The site on Arabidopsis thaliana mitochondrial Rho GTPase 3 (MIRO3) posed a problem of mixed chemistry. Its helices and loops set hydrophobic side chains among acidic and basic ones, so a binder had to cover oily surface without stranding the neighbouring charges away from water.

Target sequence: RKVVQCFVFGPKNAGKSALLNQFIGRSYDDDSNNNNGSTDEHYAVNMVKEPGVISDTDKTLVLKEVRIKDDGFMLSKEALAACDVAIFIYDSSDEYSWNRAVDMLAEVATIAKDSGYVFPCLMVAAKTDLDPFPVAIQESTRVTQDIGIDAPIPISSKLGDVSNLFRKILTAAEN

Starting binder, a 120-residue nanobody: QLQLQESGPGLVKPSETLSLTCTVSGGSISSGSYYWGWIRQPPGKGLEWIGHIWYSGRTYYNPSLENRVTISVDTSKNQFSLKLSSVTAADTAVYYCAREGIYGDYFDYRGQGTLVTVSS

The predicted pose of the binder on its target:
């Protein structure tokens, strides 16, 4: 049995906490689960069974929300040693959210390369029930191709949309 | 200890360009872990984010201001700057430079602020 550690990055209000709540079955009624000015770790653990896999082995998926009030919390290469997959969530209706997610991916990739860690990175387009920002599809396609990663995985507040994401995270971790 | 200090003229005439510099001491501006940004507070109003720059030169600006704003960085001087063109009285505000962590959504260091008045 394998435990998969997935680090969840993304700017404020992109949907990180909502994703974790959907993973454990909570409603997304309240917006922020975070307090300004406090340091907090938020993670969710659940069992995930991959449909279509010959092996009938359950996998444990841990989603760890990366939220820091000071820069030292997440910058440690020791913290990244536990990362099996990194996902970068952005609000698909907000170009600023997209820019922040791209910058986070670039910096995390730099730290990982400098530390000798190799793990897949996935972009996640949240709030796809809203209109995307202008040029969102063109920009995301160009950037993900340039970086050499898959196109962003869409999700919304609907529960069904997130099951595909969890499966893709597990598939990525199998490398 | 990290400190940020704003400098620049406190009075700017309408239609001219507001120009401010932020000098960073006690730390390096070249870290990929931070954005370097500008915020302002007009009299009697809340804080308004103007924009930020990453040490690489990548910028993002508040859409309401983006046609008039330029933020730049000079890593050799450990400074970053703001230029806001075509100012009007509505641009009168206290301007702050600030550091924002790339992984978090809060400013951990901010300058004392400098009042810029736009007046004939």
């Amino acid at each position: 049995r394998k435990v998969v550690q997935c680090f969840v990055f993304g700017p404020k209000n992109a949907g990180k906490s909502a994703l974790l709540n959907q993973f454990i079955g909570r409603s997304y009624d309240d917006d922020s689960n975070n307090n300004n000015g406090s340091t907090d770790e938020h993670y969710a653990v659940n069992m995930v069974k991959e449909p279509g896999v010959i092996s009938d082995t359950d996998k444990t998926l841990v989603l760890k929300e990366v939220r820091i009030k000071d820069d030292g919390f997440m910058l440690s290469k020791e913290a990244l040693a536990a990362c099996d997959v990194a996902i970068f969530i952005y609000d698909s209706s907000d170009e600023y959210s997209w820019n922040r997610a791209v910058d986070m991916l670039a910096e995390v990739a730099t730290i990982a390369k400098d530390s000798g860690y190799v793990f897949p990175c996935l972009m996640v387009a949240a709030k796809t029930d809203l209109d995307p920002f202008p040029v969102a599809i063109q920009e995301s396609t160009r950037v993900t191709q340039d970086i050499g990663i898959d196109a962003p995985i869409p999700i919304s507040s609907k529960l069904g949309d997130v099951s595909n994401l969890f499966r893709k995270i597990l598939t990525a971790a199998e490398n | 200890q990290l400190q940020l200090q704003e400098s620049g003229p406190g009075l700017v005439k309408p239609s001219e360009t507001l120009s401010l510099t932020c000098t960073v001491s006690g730390g390096s501006i070249s870290s990929g872990s931070y954005y370097w940004g500008w915020i302002r507070q007009p009299p009697g109003k809340g804080l308004e984010w103007i924009g930020h720059i990453w040490y690489s030169g990548r910028t993002y600006y508040n859409p309401s201001l983006e046609n008039r704003v330029t933020i730049s960085v000079d890593t050799s001087k450990n400074q970053f700057s703001l230029k806001l063109s075509s100012v009007t009285a509505a641009d009168t505000a206290v301007y702050y430079c600030a550091r924002e962590g790339i992984y978090g959504d809060y400013f951990d260091y901010r300058g004392q602020g400098t009042l810029v008045t736009v007046s004939s």

Every structure and effect described here came from computational modelling of the complex, not from measurement. Numbering ran sequentially along each chain rather than by an antibody scheme, and all mutations were in the binder. The starting nanobody, which had no reliable placement on MIRO3, was the current lead at the outset.

Design 1 combined S33F in CDR1 with R58Q and Y60K in CDR2, none of which had assignable contacts. Predicted binding was unchanged. Adding an aromatic ring to one loop and removing one from another left the placement uncertain.

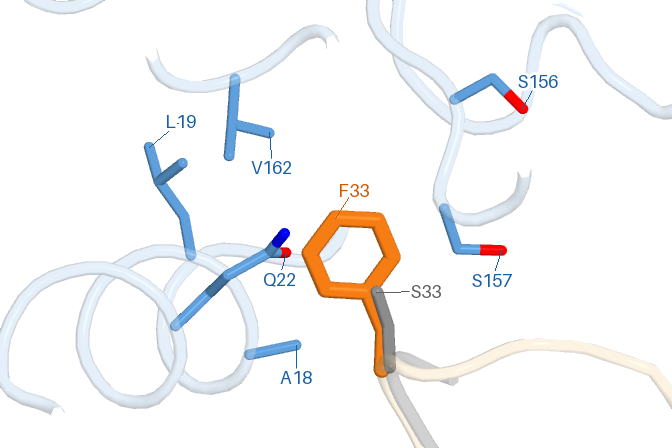
S33F is shown near target L19, Q22 and V162, with the old binder laid onto the new pose, the old side chain gray, the new one orange and target residues blue. Dashes in these pictures mark polar contacts in a single prediction; some don't hold up in repeat predictions, and the text doesn't count them.

Design 2 made W54Y in CDR2 and R99K and I102R in CDR3, again at positions without known partners. Predicted binding stayed just as poor. Two conservative swaps and an extra positive charge produced no dependable interface.

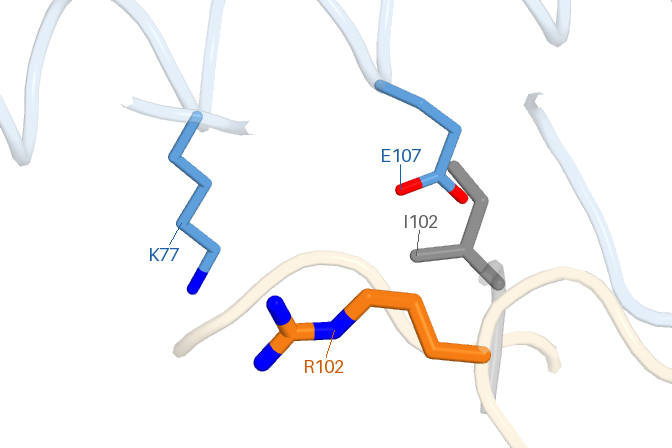
I102R is shown near target K77 and E107, with the old binder laid onto the new pose.

Design 3 tested Y35W alone, enlarging a CDR1 aromatic whose contacts were undefined. This made no difference to predicted binding, and the complex remained too uncertain to interpret.

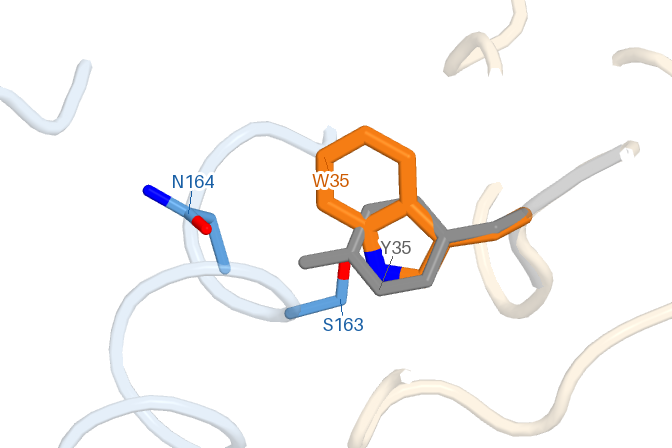
Y35W appears beside target S163 and N164, with the old binder overlaid on the new pose.

Design 4 replaced two CDR3 tyrosines, neither with an established partner, through Y103W and Y109S. Predicted binding was again unchanged. No trustworthy pose emerged, and the starting sequence remained the current lead.

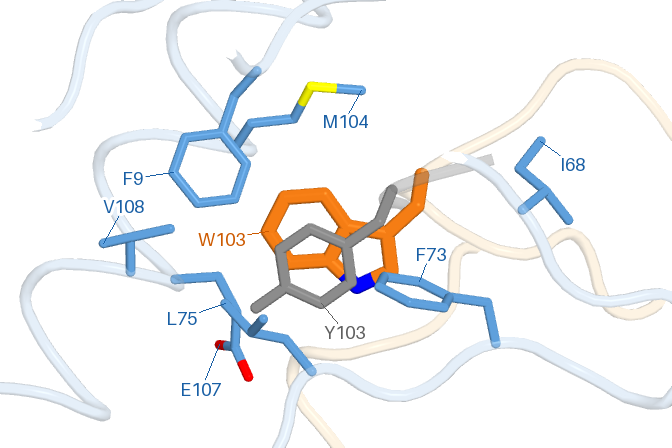
Y103W is shown among target F9, I68, F73, L75 and M104.

Design 5 joined the framework mutations E66K and N67S to Y103F in CDR3, all at positions without defined contacts. Predicted binding improved, and this became the current lead. The nanobody now had a credible pose, with its F103 nestled against target F9, I68, L75, M104, E107 and V108. A ring without a hydroxyl plausibly suited this mostly hydrophobic pocket. Binder K66 and S67 made no persistent contact, but the three mutations arrived together and shared the credit.

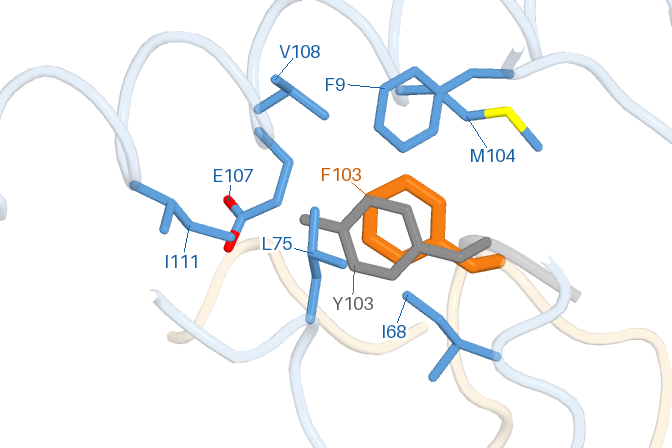
Y103F is shown among target F9, I68, L75, M104 and V108.

Design 6 introduced S31E in CDR1, H52R in CDR2 and the framework reversion S67N. Of the old residues, only H52 reached the target, grazing Y96. Predicted binding was greatly reduced, and the pose became unreliable. A long, charged arginine may have fitted badly beside target Y96, although no single mutation could be blamed.

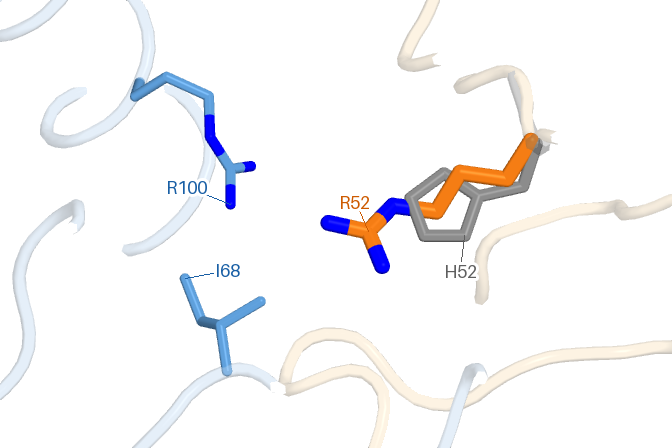
H52R is shown near target I68 and R100, with the old binder laid onto the new pose.

Design 7 made F103W and Y109S in CDR3, where F103 occupied the hydrophobic pocket and Y109 had no lasting contact. Predicted binding was essentially unchanged, so the current lead stood. W103 kept the same target partners except V108, while binder W54 gained packing on target A106 and binder Y106 hydrogen-bonded to the backbone of target G72. The pocket apparently accepted either ring. This design differed from design 4 only by E66K and N67S, so that framework pair mattered in some way the contacts did not explain.

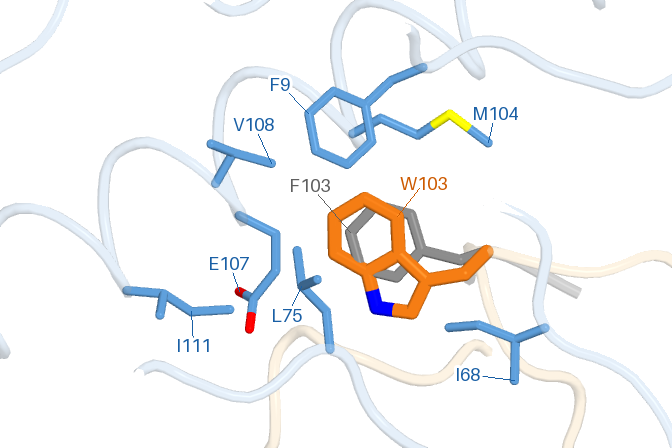
F103W is shown with target F9, I68, L75, M104 and E107.

Design 8 changed one CDR3 residue, G104N, where the glycine had only brushed target I68 and R100. The mutation improved predicted binding and was carried into the current lead. N104 hydrogen-bonded to the backbone of target I68. Elsewhere, binder Y60 gained a hydrogen bond to the backbone of target N99, and binder D108 lost its packing on target D71. The new side chain probably helped by anchoring CDR3 to the target loop, and replacing glycine may also have reduced its flexibility.

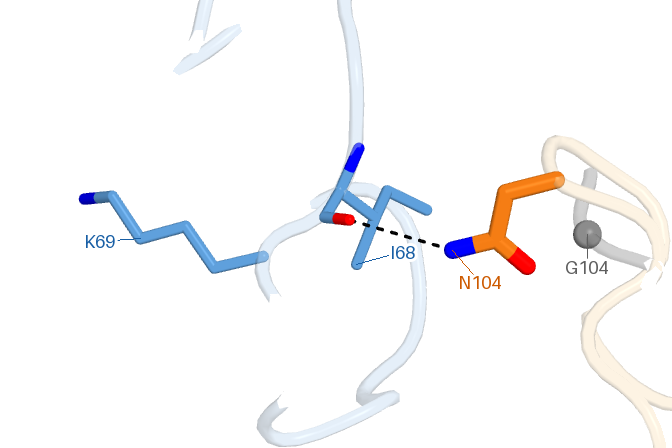
G104N is shown beside target I68 and K69.

Design 9 combined S30T and G32S in CDR1 with N104G. S30 had no regular partner, G32 lightly touched target E107, and N104 held the target I68 backbone. A large reduction in predicted binding followed. S32 hydrogen-bonded to target E107, the G104 backbone bonded to target R100, and binder W49 and H52 packed against target Y96. These additions apparently failed to offset the lost asparagine, though the CDR1 mutations may have carried their own cost.

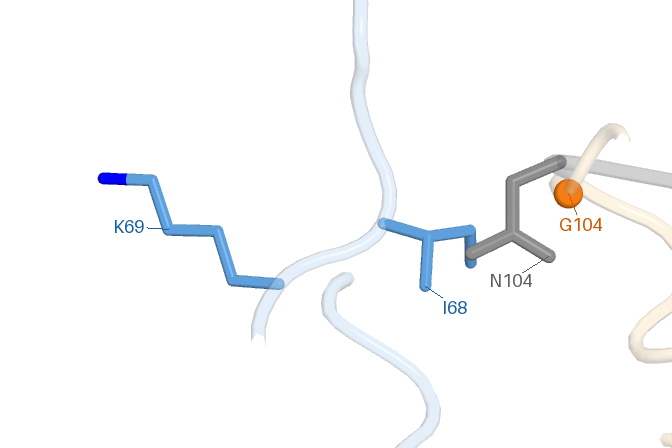
N104G is shown next to target I68 and K69.

Design 10 paired G101T, at a CDR3 position without steady contact, with N104G, which removed the side chain bonded to target I68. Predicted binding was reduced. T101 rested against target I68, and the G104 backbone again bonded to target R100. Packing on I68 seemed an inadequate substitute for a hydrogen bond to its backbone.

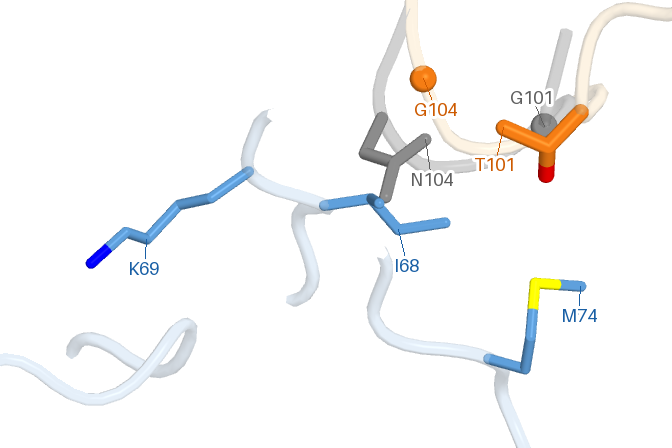
N104G and G101T are shown with target I68, K69 and M74.

Design 11 made the framework mutations N62R and S67N along with N104G. Only N104 had engaged the target, at I68. Predicted binding was sharply reduced, and no dependable pose remained. Since design 5 had held a pose with G104, the framework mutations probably contributed, although contacts offered no explanation.

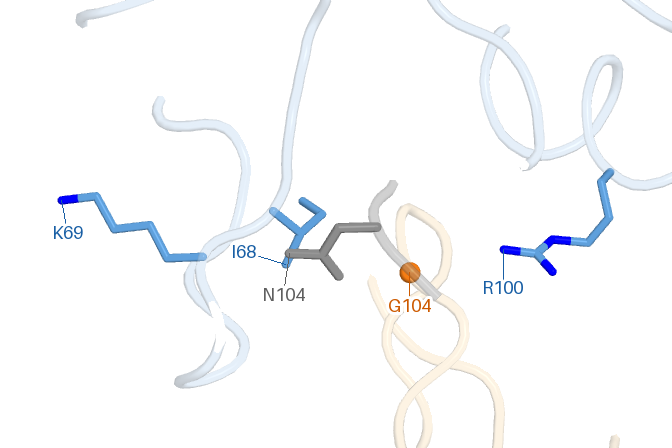
N104G appears with target I68, K69 and R100.

Design 12 altered CDR3 with G101T, Y106W and Y109S. Y106 had hydrogen-bonded to the backbone of target K69 and packed against target D70, while the other two lacked stable partners. Predicted binding was probably reduced. W106 only skimmed target I68, T101 lightly touched target I68 and R100, and binder Y34 lost its packing on target M74. The bulkier indole may have been unable to reproduce the tyrosine's fit along this loop.

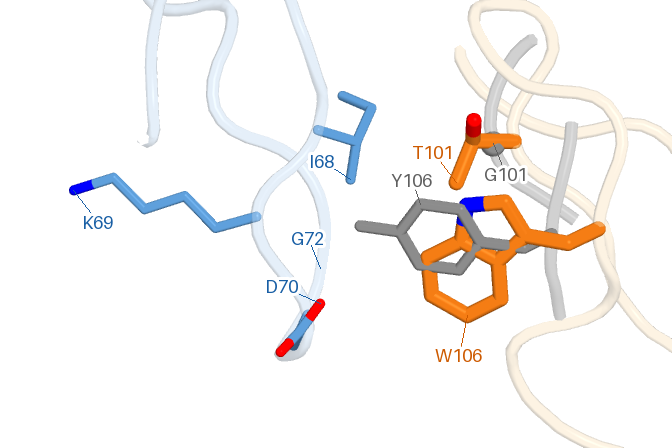
Y106W and G101T are shown with target I68, K69, D70 and G72.

Design 13 brought together H52S, S67N and N104G. H52 had grazed target Y96, S67 had no steady partner, and N104 had bonded to target I68. The result was a steep reduction in predicted binding, with no reliable placement. Both replacements of H52 had now coincided with loss of the pose, suggesting a role for the histidine, but neither was tested alone. Design 8 remained the current lead.

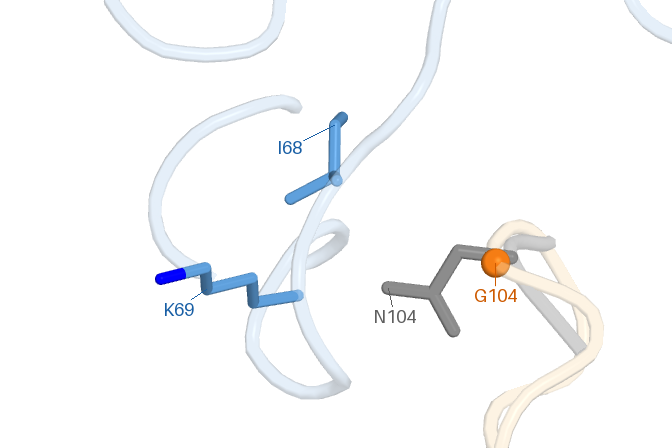
N104G is drawn alongside target I68 and K69.

Design 14 made G101T, N104D and D105E in CDR3. G101 had no persistent contact, N104 bonded to the target I68 backbone, and D105 formed a salt bridge with target R100. Predicted binding improved slightly, making this the current lead. T101 brushed target I68 and R100, and D104 kept the backbone hydrogen bond while also packing against I68. E105 retained the salt bridge, lay against target P11, K12 and R100, and hydrogen-bonded to the K12 backbone. Glutamate's extra methylene likely provided that reach, though its share of the small gain was unknown.

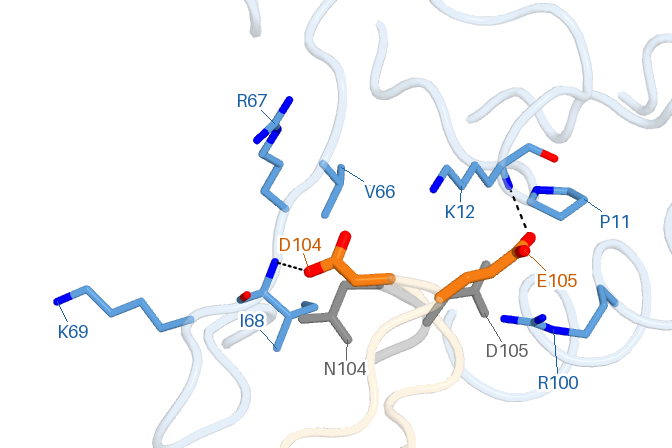
D105E and N104D are shown with target P11, K12, I68 and R100.

Design 15 tried E105Y and Y109S. E105 had spanned target P11, K12 and R100, and Y109 now made glancing contact with target D70. Predicted binding was greatly reduced. Y105 packed against target K12, Y96 and R100 but made neither the salt bridge nor the backbone hydrogen bond, and binder Y35 lost its hydrogen bond to R100. A bulky neutral ring probably suited this basic patch less well than a carboxylate, although Y109S could also have contributed.

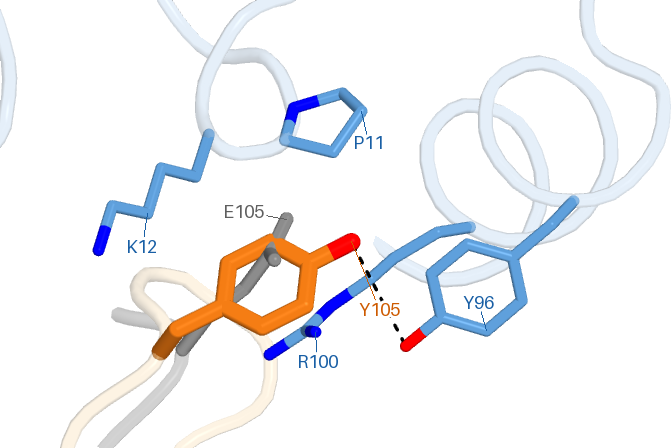
E105Y is shown among target P11, K12, Y96 and R100.

Design 16 combined G37S in CDR1 with S67N and E105D. Of these positions, only 105 had contacted the target, at P11, K12 and R100. Predicted binding was about the same, and the current lead was kept. D105 retained just the salt bridge to R100. Binder S33 gained packing on target M74, as did binder W49 and H52 on target Y96, while binder Y35 lost its bond to target R100 and binder Y60 its hold on target N99. The gains and losses may have cancelled. Either acid seemed acceptable at 105, and S67 was dispensable in this setting.

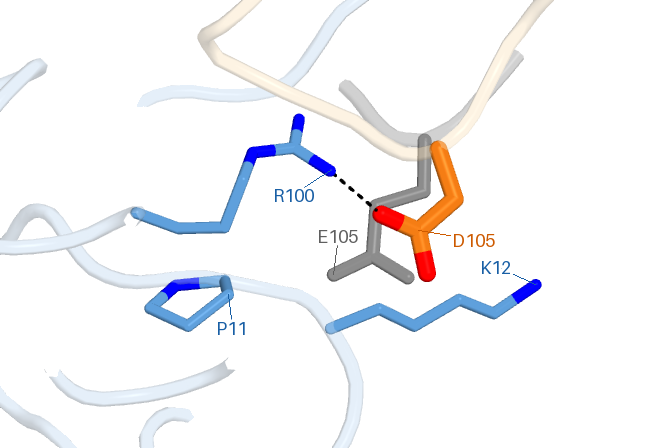
E105D is shown beside target P11, K12 and R100.

Design 17 made T101R and I102M in CDR3. T101 had brushed target I68 and R100, while I102 packed against target E107 and bonded to R100 through its backbone. Predicted binding improved greatly, and both mutations were kept. The backbones of R101 and M102 both hydrogen-bonded to target R100, and M102 lay across target D103, M104 and E107. In CDR2, H52 gained packing on target Y96, W54 met target A106, and R58 bonded to the target N99 backbone. Binder Y35 lost its hydrogen bond to target R100, binder D104 its bond to target I68, and binder E105 its salt bridge. Flexible methionine may have let the nanobody settle better along the helix, but the two mutations were not separated.

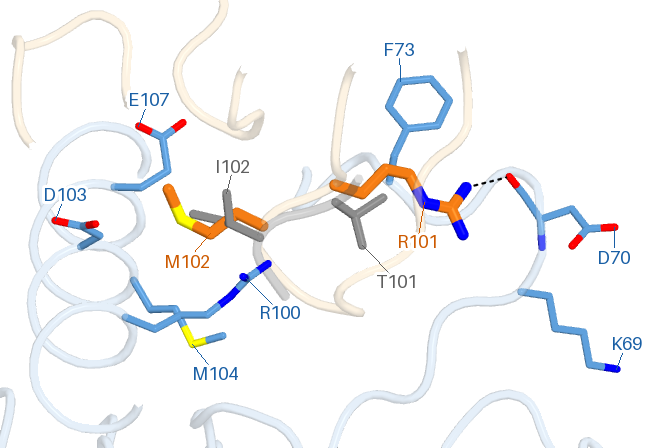
I102M and T101R are shown with target D70, R100, D103, M104 and E107.

Design 17 was the best overall, with a confidently modelled interface and predicted binding far above that of the start. It carried E66K, N67S, G101R, I102M, Y103F, G104D and D105E.

Its sequence was: QLQLQESGPGLVKPSETLSLTCTVSGGSISSGSYYWGWIRQPPGKGLEWIGHIWYSGRTYYNPSLKSRVTISVDTSKNQFSLKLSSVTAADTAVYYCARERMFDEYFDYRGQGTLVTVSS

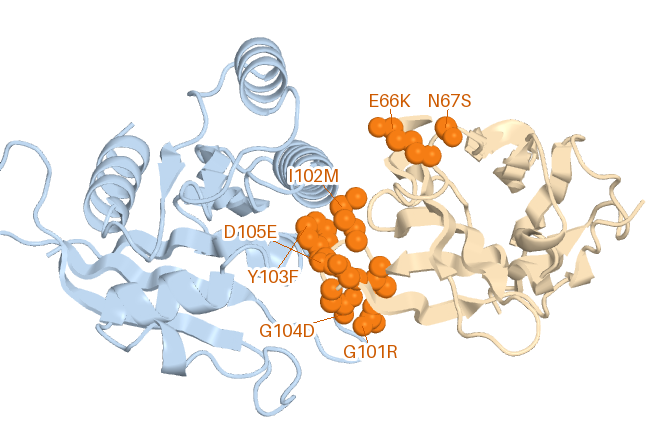
The whole final complex is shown with the target pale blue, the binder pale orange and the side chains that differ from the start as orange spheres.

The predictions favored an interface centred on CDR3. Binder position 103 called for a hydrophobic aromatic, phenylalanine or tryptophan, in the pocket around target F9, L75 and M104. Arginine at 101 and methionine at 102 were favored as a pair, their backbones joining a salt bridge from binder E100 in holding target R100. Position 104 did best with a short polar side chain, asparagine or aspartate, and 105 with an acid near target K12 and R100, although the best design kept neither the I68 hydrogen bond nor the salt bridge from 105.

The surrounding contacts were modelled but not individually tested in this pose. Binder W49, H52 and Y60 gathered around target Y96, binder Y35, W54 and R58 met target D103, and binder S33 bonded to target E107. The predictions also favored the framework pair E66K and N67S over the original pair, despite its lack of direct contact. On evidence drawn mostly from combined mutations, they disfavored glycine at 104, tyrosine at 105, replacement of H52, arginine at 62 and probably tryptophan at 106.